Sequence variants of a nanobody designed against a putative zinc ribbon protein

The target is a putative zinc ribbon domain-containing protein from Flavobacteriaceae.

Target sequence: MKPVICQSCGLPFTIEISGTNRDGSKNMDYCINCFKNGEFVDHSLSLHELEIKLLEMAEIHNEISLEEAQQIIRILPDLKRWKMSSI

Starting nanobody, numbered sequentially along the chain: EVQLVESGGGLVQPGGSLRLSCAASGFAFKLQAMSWVRQAPGKGLEWVATILPSGDGTDYVDSVKGRFTISRDNAKKSLYLQMNSLRAEDTAVYYCAKLVLDPDYNPLWYRGQGTLVTVSS

The predicted pose of the binder on its target:
């Protein structure tokens, strides 16, 4: 399976850990942690809060490298979830 | 530094069984979805199975469903693949894998050196 980038959190995923639409089908834009049953898991999440979470994943939880977190933070505004929030 | 070390491969007859192990270090193993991928001689990399961080979610490529079982032990930072009813087409180098981002923001499989499984009569 070819890995892709979650259009909400910026982390890589494959179809096996994708989000789900309301009808239960796979959503290939978003990962399982971000999108369930046709809705964002945390629909009130802000970019700033997500940036803090990514830095915590790197610096506190050792889940990703600091370099990975910084790369994701730079591209967050270009992801589908976040670029569609402008008027 | 992330390290993934696979073991348990070998030569087995069709219908036989093997159990692969993967020792992980250098990252928060319990927070990561983990996968097995394989590469048959002269072929590309094929996804085999994935397990969620808690172990409560698994998925498999159709060709191994009902024969292979992925599992993990978060306390031991270990990933496993139980392979039953092995077939000649399962012959491959098997890799323990996790998803990472390269310096150019490309998602890819980080994998160890692999363990060879040969299924031959």
């Amino acid at each position: 399976m070819k890995p892709v980038i979650c259009q909400s959190c910026g982390l890589p995923f494959t179809i096996e850990i994708s989000g789900t639409n309301r009808d239960g089908s796979k959503n290939m834009d978003y990962c399982i942690n971000c999108f369930k049953n046709g809705e964002f898991v945390d629909h009130s999440l802000s970019l700033h809060e997500l940036e803090i979470k990514l830095l915590e994943m790197a610096e506190i939880h050792n889940e990703i490298s600091l370099e990975e977190a910084q790369q994701i933070i730079r591209i967050l505004p270009d992801l589908k979830r976040w670029k569609m929030s402008s008027i | 530094e992330v390290q993934l070390v696979e073991s348990g491969g070998g030569l087995v007859q069709p219908g036989g069984s093997l159990r692969l192990s993967c020792a992980a270090s250098g990252f928060a193993f319990k927070l990561q979805a983990m996968s097995w991928v394989r590469q048959a001689p002269g072929k590309g990399l094929e996804w085999v199975a994935t397990i969620l961080p808690s172990g409560d979610g698994t998925d498999y490529v159709d060709s191994v469903k009902g024969r292979f079982t992925i599992s993990r032990d978060n306390a031991k930072k270990s990933l496993y693949l139980q392979m039953n009813s092995l077939r000649a087409e399962d012959t491959a180098v098997y890799y323990c894998a996790k998803l990472v981002l390269d310096p150019d923001y490309n998602p890819l499989w980080y994998r160890g050196q692999g363990t060879l499984v040969t299924v031959s009569s």

All structures, and all verdicts on whether a swap strengthens, weakens or maintains binding, come from computation rather than measurement.

The first variant carries Asp104→Leu in the nanobody's CDR3 loop, where the aspartate only grazes target Gln71. Predicted binding is essentially unchanged, and the starting design remains the current lead. Leucine makes the same marginal contact, so its hydrophobic side chain probably has little opportunity for burial.

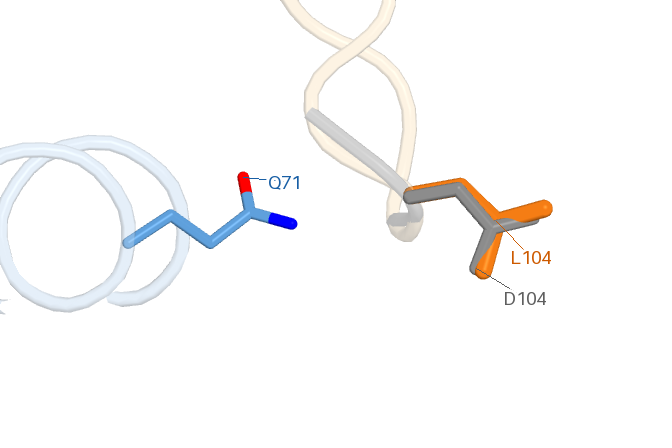
Asp104→Leu beside target Gln71, with the old side chain in gray, the new one in orange and the target in blue. Only one of the repeated predictions is pictured each time, with dashes for its possible hydrogen bonds; the discussion ignores those that don't recur across predictions.

Leu99→Ser, Leu101→Asp and Trp109→Leu are made together in CDR3. Leu99 lies against target Pro3, Pro12, Phe13 and Thr14, and Trp109 also meets Thr14. Leu101 contacts target Pro12, Glu68 and Ile72, with a backbone hydrogen bond to Glu68. The result is a large predicted loss. The nanobody can no longer be placed reliably, plausibly because polar groups replace leucines on a mostly nonpolar surface, although the swaps cannot be separated.

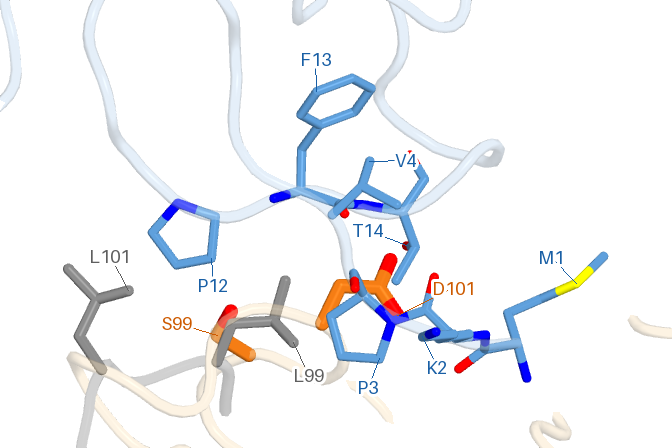
Leu101→Asp and Leu99→Ser, overlaid on the earlier pose, with target Pro3, Pro12, Phe13 and Thr14.

Another variant combines Phe27→Leu and Leu31→Tyr in CDR1 with Leu101→Asn. Phe27 brushes target Asn62, Leu31 rests on target Glu63, and Leu101 spans target Pro12, Glu68 and Ile72. The calculation strongly disfavors this combination and yields no dependable binding geometry. A polar side chain at position 101 is again a possible cause, but the CDR1 swaps may contribute.

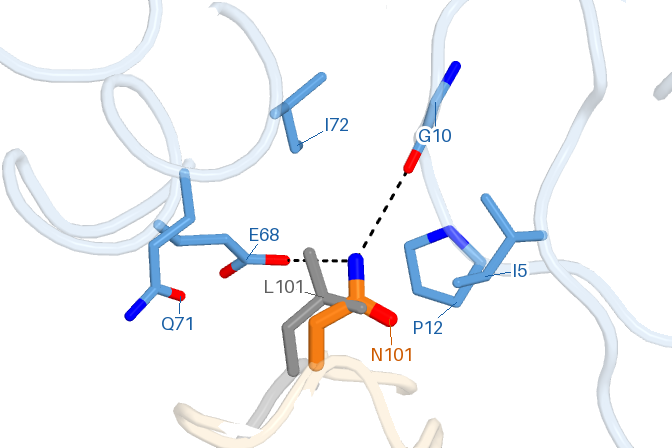
Leu101→Asn with target Pro12, Glu68, Ile72 and their neighbors.

Leu31→Arg and Leu101→Val replace the same two leucines, which face target Glu63 and the patch around target Pro12, respectively. This pair gives a predicted gain and becomes the current lead. Arg31 lies along target His61 and Glu63 and forms a salt bridge with the latter. Val101 retains target Pro12 and Glu68, including the backbone hydrogen bond, but gives up Ile72, while binder Asp102 loses its backbone hydrogen bond to target Gln71. The new charge pairing is a plausible source of the gain, with valine keeping position 101 nonpolar, though neither swap is tested alone.

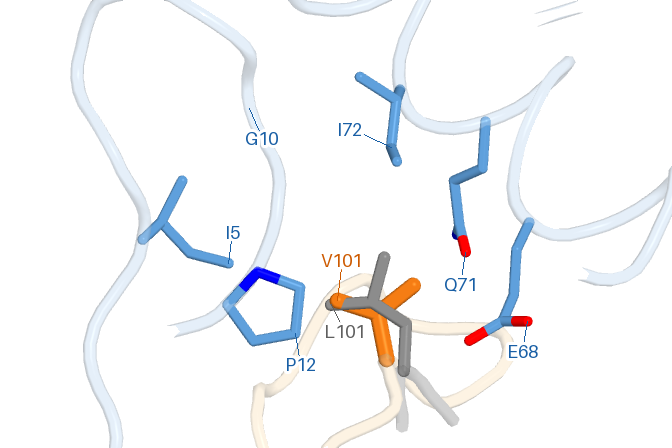
Leu101→Val with target Ile5, Pro12, Glu68 and Ile72.

Gln32→Asn shortens a CDR1 side chain that hydrogen-bonds to the backbone of target Glu63. The swap is favored by the calculation and joins Arg31 and Val101 in the current lead. Asparagine keeps the hydrogen bond, and binder Ala33 loses a contact with target Ile17. These contacts do not explain the gain, although a shorter amide might sacrifice less flexibility in making the same bond.

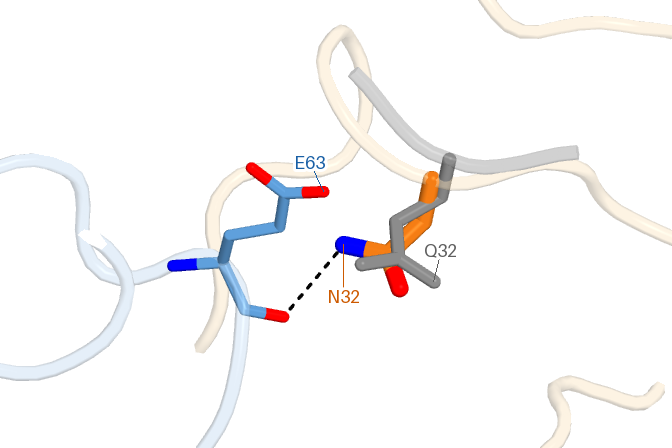
Gln32→Asn beside target Glu63.

Leu99→Val alters only the residue seated on target Pro3, Pro12, Phe13 and Thr14. Predicted binding falls sharply, and no well-defined complex emerges. Hydrophobicity alone thus appears insufficient here: the shorter, beta-branched valine probably cannot fill the site as leucine does.

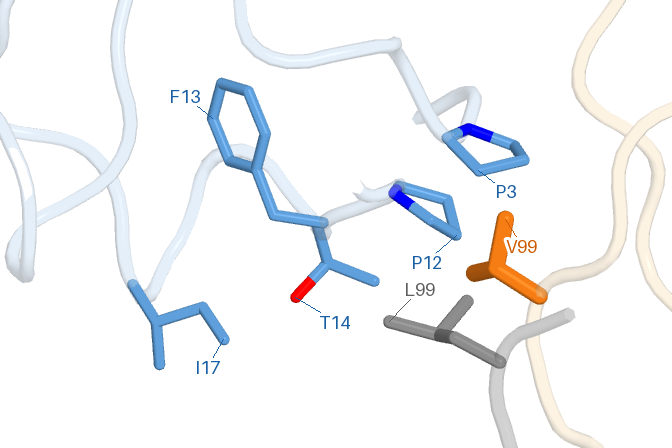
Leu99→Val with target Pro3, Pro12, Phe13, Thr14 and Ile17.

Asn32→Arg, Asp102→Gln and Trp109→Phe are introduced together. In the current lead, Asn32 bonds to the backbone of target Glu63, Asp102 skims target Gln71, and Trp109 covers target Pro3 and Thr14. The variant is strongly disfavored by the calculation. Arg32 keeps the bond and leans on Glu63, Gln102 stays peripheral, and Phe109 adds target Met1 to the tryptophan's contacts. Binder Val101 gains target Ile5 and Ile72, whereas binder Pro103 loses its backbone hydrogen bond to Gln71. That bond may matter, but the contacts do not readily account for so large a loss.

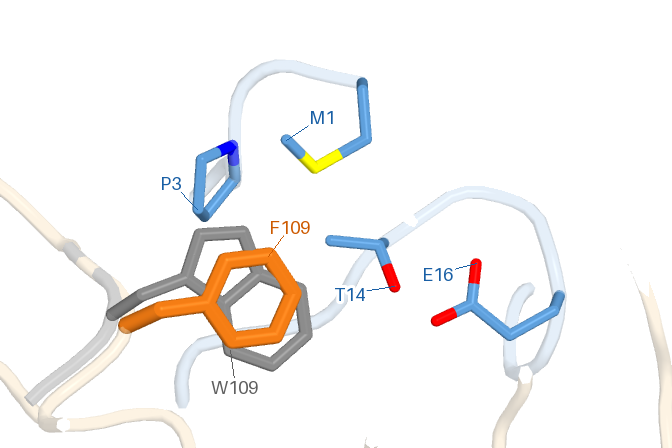
Trp109→Phe with target Met1, Pro3, Thr14 and Glu16.

The next variant carries Leu99→Phe, Pro103→Gln and Pro107→Phe in CDR3. Leu99 occupies its site by target Pro12 and Phe13, the Pro103 backbone bonds to target Gln71, and Pro107 rests on target Pro3, Val4 and Ile5. A large predicted loss follows, with the binding orientation left uncertain. The aromatic rings may be too bulky for these sites, and removing both prolines may loosen the loop.

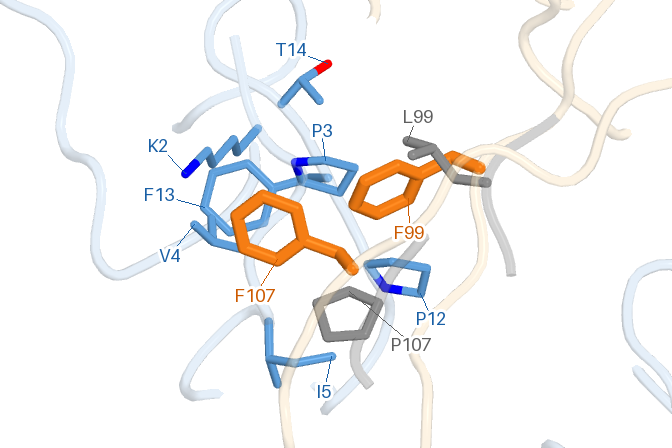
Leu99→Phe and Pro107→Phe, overlaid on the earlier pose, with target Pro3, Val4, Ile5, Pro12 and Phe13.

Arg31→Asn is paired with Pro107→Ala. The arginine contacts target His61 and Glu63, and the proline contacts target Pro3, Val4 and Ile5. Computed binding is much weaker. Asn31 touches and hydrogen-bonds to Glu63 but misses His61, while Ala107 keeps the proline's partners and adds target Pro12. Binder Val101 gains target Ile5 and Ile72, but binder Val100 leaves target Glu68 and binder Pro103 loses its bond to target Gln71. Removing a positive charge beside Glu63 may be costly, although changes in CDR3 could also be responsible.

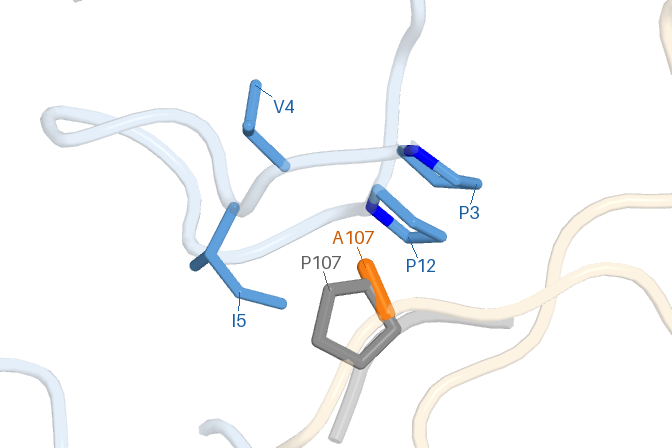
Pro107→Ala with target Pro3, Val4, Ile5 and Pro12.

Arg31→Ser, Asp104→Thr and Trp109→Tyr change the residues that lie on target His61 and Glu63, near target Gln71, and on target Pro3 and Thr14, respectively. The calculation returns a large loss. Ser31 reaches only Glu63, Tyr109 keeps only Pro3, and Thr104 remains marginal. Reduced coverage at positions 31 and 109 probably outweighs a new contact between binder Ala28 and Glu63.

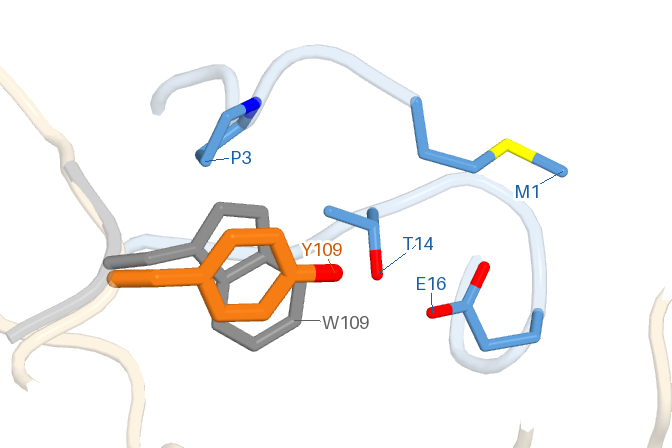
Trp109→Tyr with target Met1, Pro3, Thr14 and Glu16.

Phe27→Tyr and Val101→Ile modify a residue at the edge of target Asn62 and one that contacts target Pro12 and Glu68. The prediction is about even, so neither swap is carried forward. Tyr27 still scarcely reaches Asn62. Ile101 packs against target Ile5, Pro12 and Ile72 and keeps the backbone bond to Glu68, but neither it nor binder Val100 now packs against that glutamate. Binder Asp59 also comes close to the like-charged target Glu16. The added nonpolar contact may be offset by these other changes.

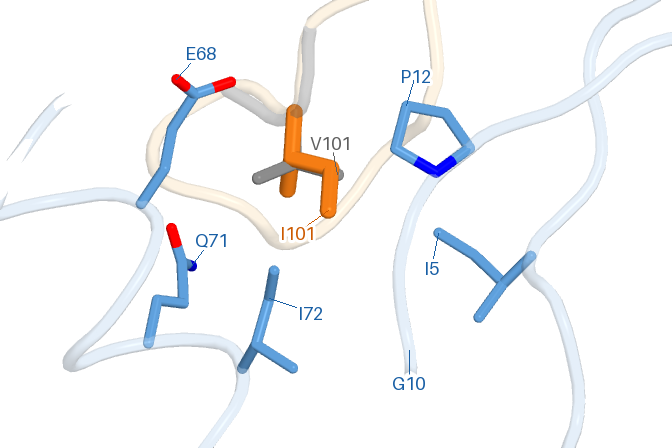
Val101→Ile with target Ile5, Pro12, Glu68 and Ile72.

Asn32→His is combined with Leu108→Pro in CDR3. Asn32 supplies the hydrogen bond to the backbone of target Glu63, whereas Leu108 makes only glancing contact with target Pro3. This pair is heavily disfavored by the calculation, and its contacts cannot be assigned reliably. Histidine may not reproduce the amide's geometry, or proline may distort the backbone between binder Pro107 and Trp109.

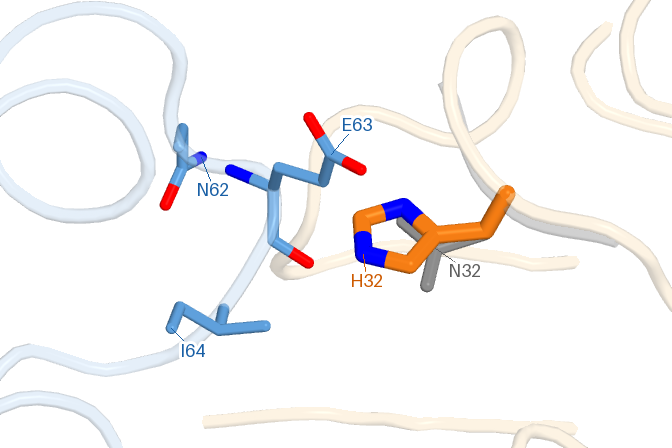
Asn32→His, overlaid on the earlier pose, with target Asn62, Glu63 and Ile64.

Leu99→Glu and Trp109→Arg replace residues that share target Pro3 and Thr14, with the leucine also covering target Pro12 and Phe13. The predicted loss is large, and the model settles on no trustworthy arrangement. Charged groups are costly to remove from water, and this patch probably offers little in return.

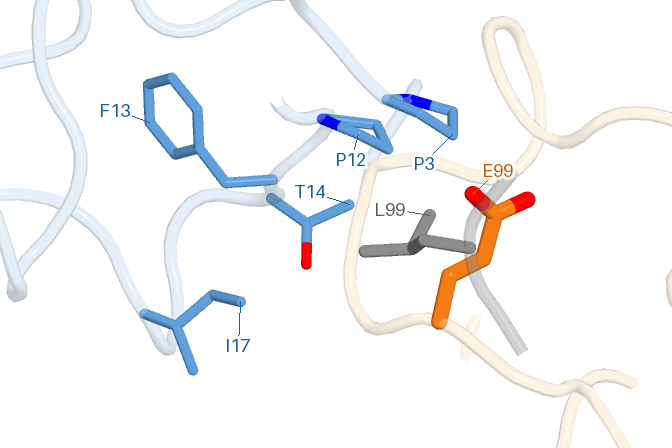
Leu99→Glu, overlaid on the earlier pose, with target Pro3, Pro12, Phe13 and Thr14.

Leu99→Tyr and Pro107→Tyr revisit the leucine by target Pro12 and Phe13 and the proline on target Pro3, Val4 and Ile5. Modelled binding drops far below that of the current lead, without a clear docking position. As with the phenylalanine pair, crowding at either site is a reasonable inference.

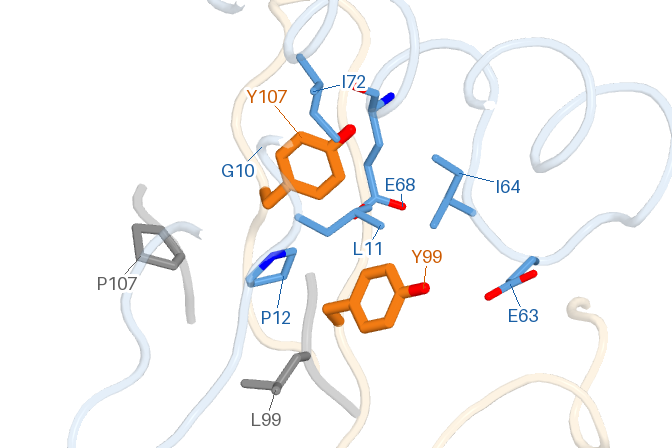
Pro107→Tyr and Leu99→Tyr, overlaid on the earlier pose, with target Leu11, Pro12, Glu63, Glu68 and Ile72.

Ala33→Val in CDR1 accompanies Tyr105→Gly and Pro107→Ala in CDR3. Ala33 has no persistent target contact. Tyr105 lies on target Ile5, Ile72 and Ile75 and hydrogen-bonds to the backbone of target Gly10, while Pro107 covers target Pro3, Val4 and Ile5. The combination brings a predicted gain and becomes the current lead. Val33 reaches target Ile17, Ala107 adds target Pro12, and binder Val101 gains Ile5 and Ile72. Gly105 only brushes target Ile5, Gln71 and Ile75. Smaller residues may let CDR3 settle more closely while Val33 extends the nonpolar interface. No single swap can be credited, particularly as Pro107→Ala also occurs in a strongly disfavored variant.

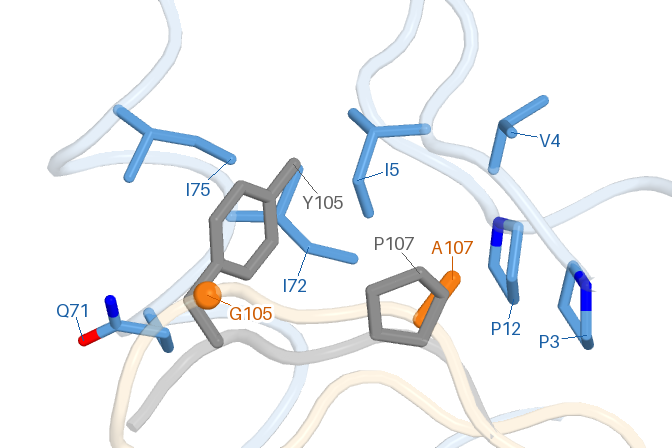
Pro107→Ala and Tyr105→Gly with target Pro3, Ile5, Pro12, Ile72 and Ile75.

Phe27→Met and Ala107→Asp are then made in this background, where Phe27 lightly touches target Asn62 and Ala107 sits against target Pro3, Val4, Ile5 and Pro12. The outcome is a large predicted loss, with no reliable model of the complex. A carboxylate among those nonpolar residues seems the likelier cause, although an effect of Met27 is not excluded.

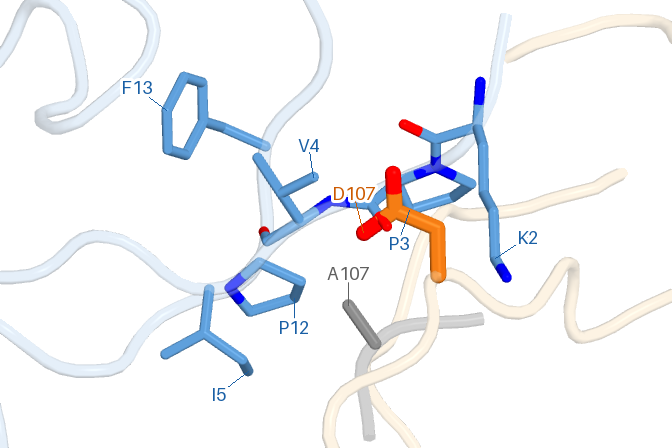
Ala107→Asp, overlaid on the earlier pose, with target Pro3, Val4, Ile5 and Pro12.

The best design overall carries Leu31→Arg, Gln32→Asn, Ala33→Val, Leu101→Val, Tyr105→Gly and Pro107→Ala. It shows a large predicted gain over the starting nanobody, and its interface is modelled with confidence.

Final sequence: EVQLVESGGGLVQPGGSLRLSCAASGFAFKRNVMSWVRQAPGKGLEWVATILPSGDGTDYVDSVKGRFTISRDNAKKSLYLQMNSLRAEDTAVYYCAKLVVDPDGNALWYRGQGTLVTVSS

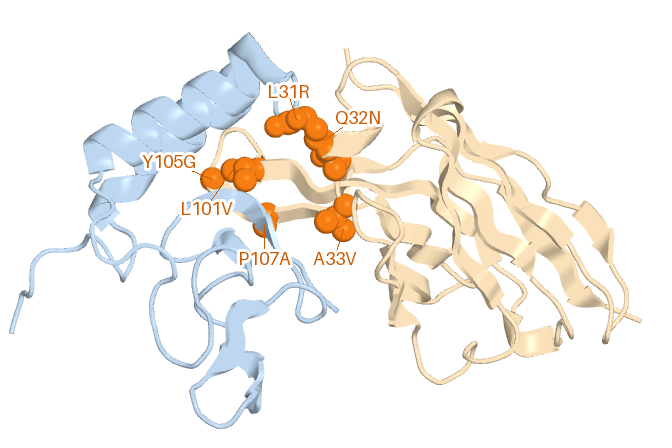
The final complex, with the target in pale blue, the nanobody in pale orange and side chains that differ from the start as orange spheres.

The predictions favor a binder whose CDR3 covers target Pro3, Ile5, Pro12, Phe13 and Ile72 with closely fitting aliphatic side chains: leucine at 99, valine or isoleucine at 101, and a compact alanine or proline at 107. The best design also keeps Trp109 on target Pro3 and Thr14 and the backbone hydrogen bond from position 101 to target Glu68. Tyrosine at 105 is dispensable, at least alongside Val33 and Ala107.

In CDR1, the favored arrangement has Arg31 paired with target Glu63, the short amide of Asn32 bonded to that residue's backbone, and Val33 on target Ile17. The backbone bond from binder Ala28 to target Asn62 and the contacts of framework Trp47 with target Met1 and Glu16 persist, but neither position is varied. The calculations argue against shortening Leu99 and, on the evidence of combined swaps, against polar or charged residues at 99, 101 and 107, aromatic rings at 99 and 107, and replacing Arg31 or Trp109.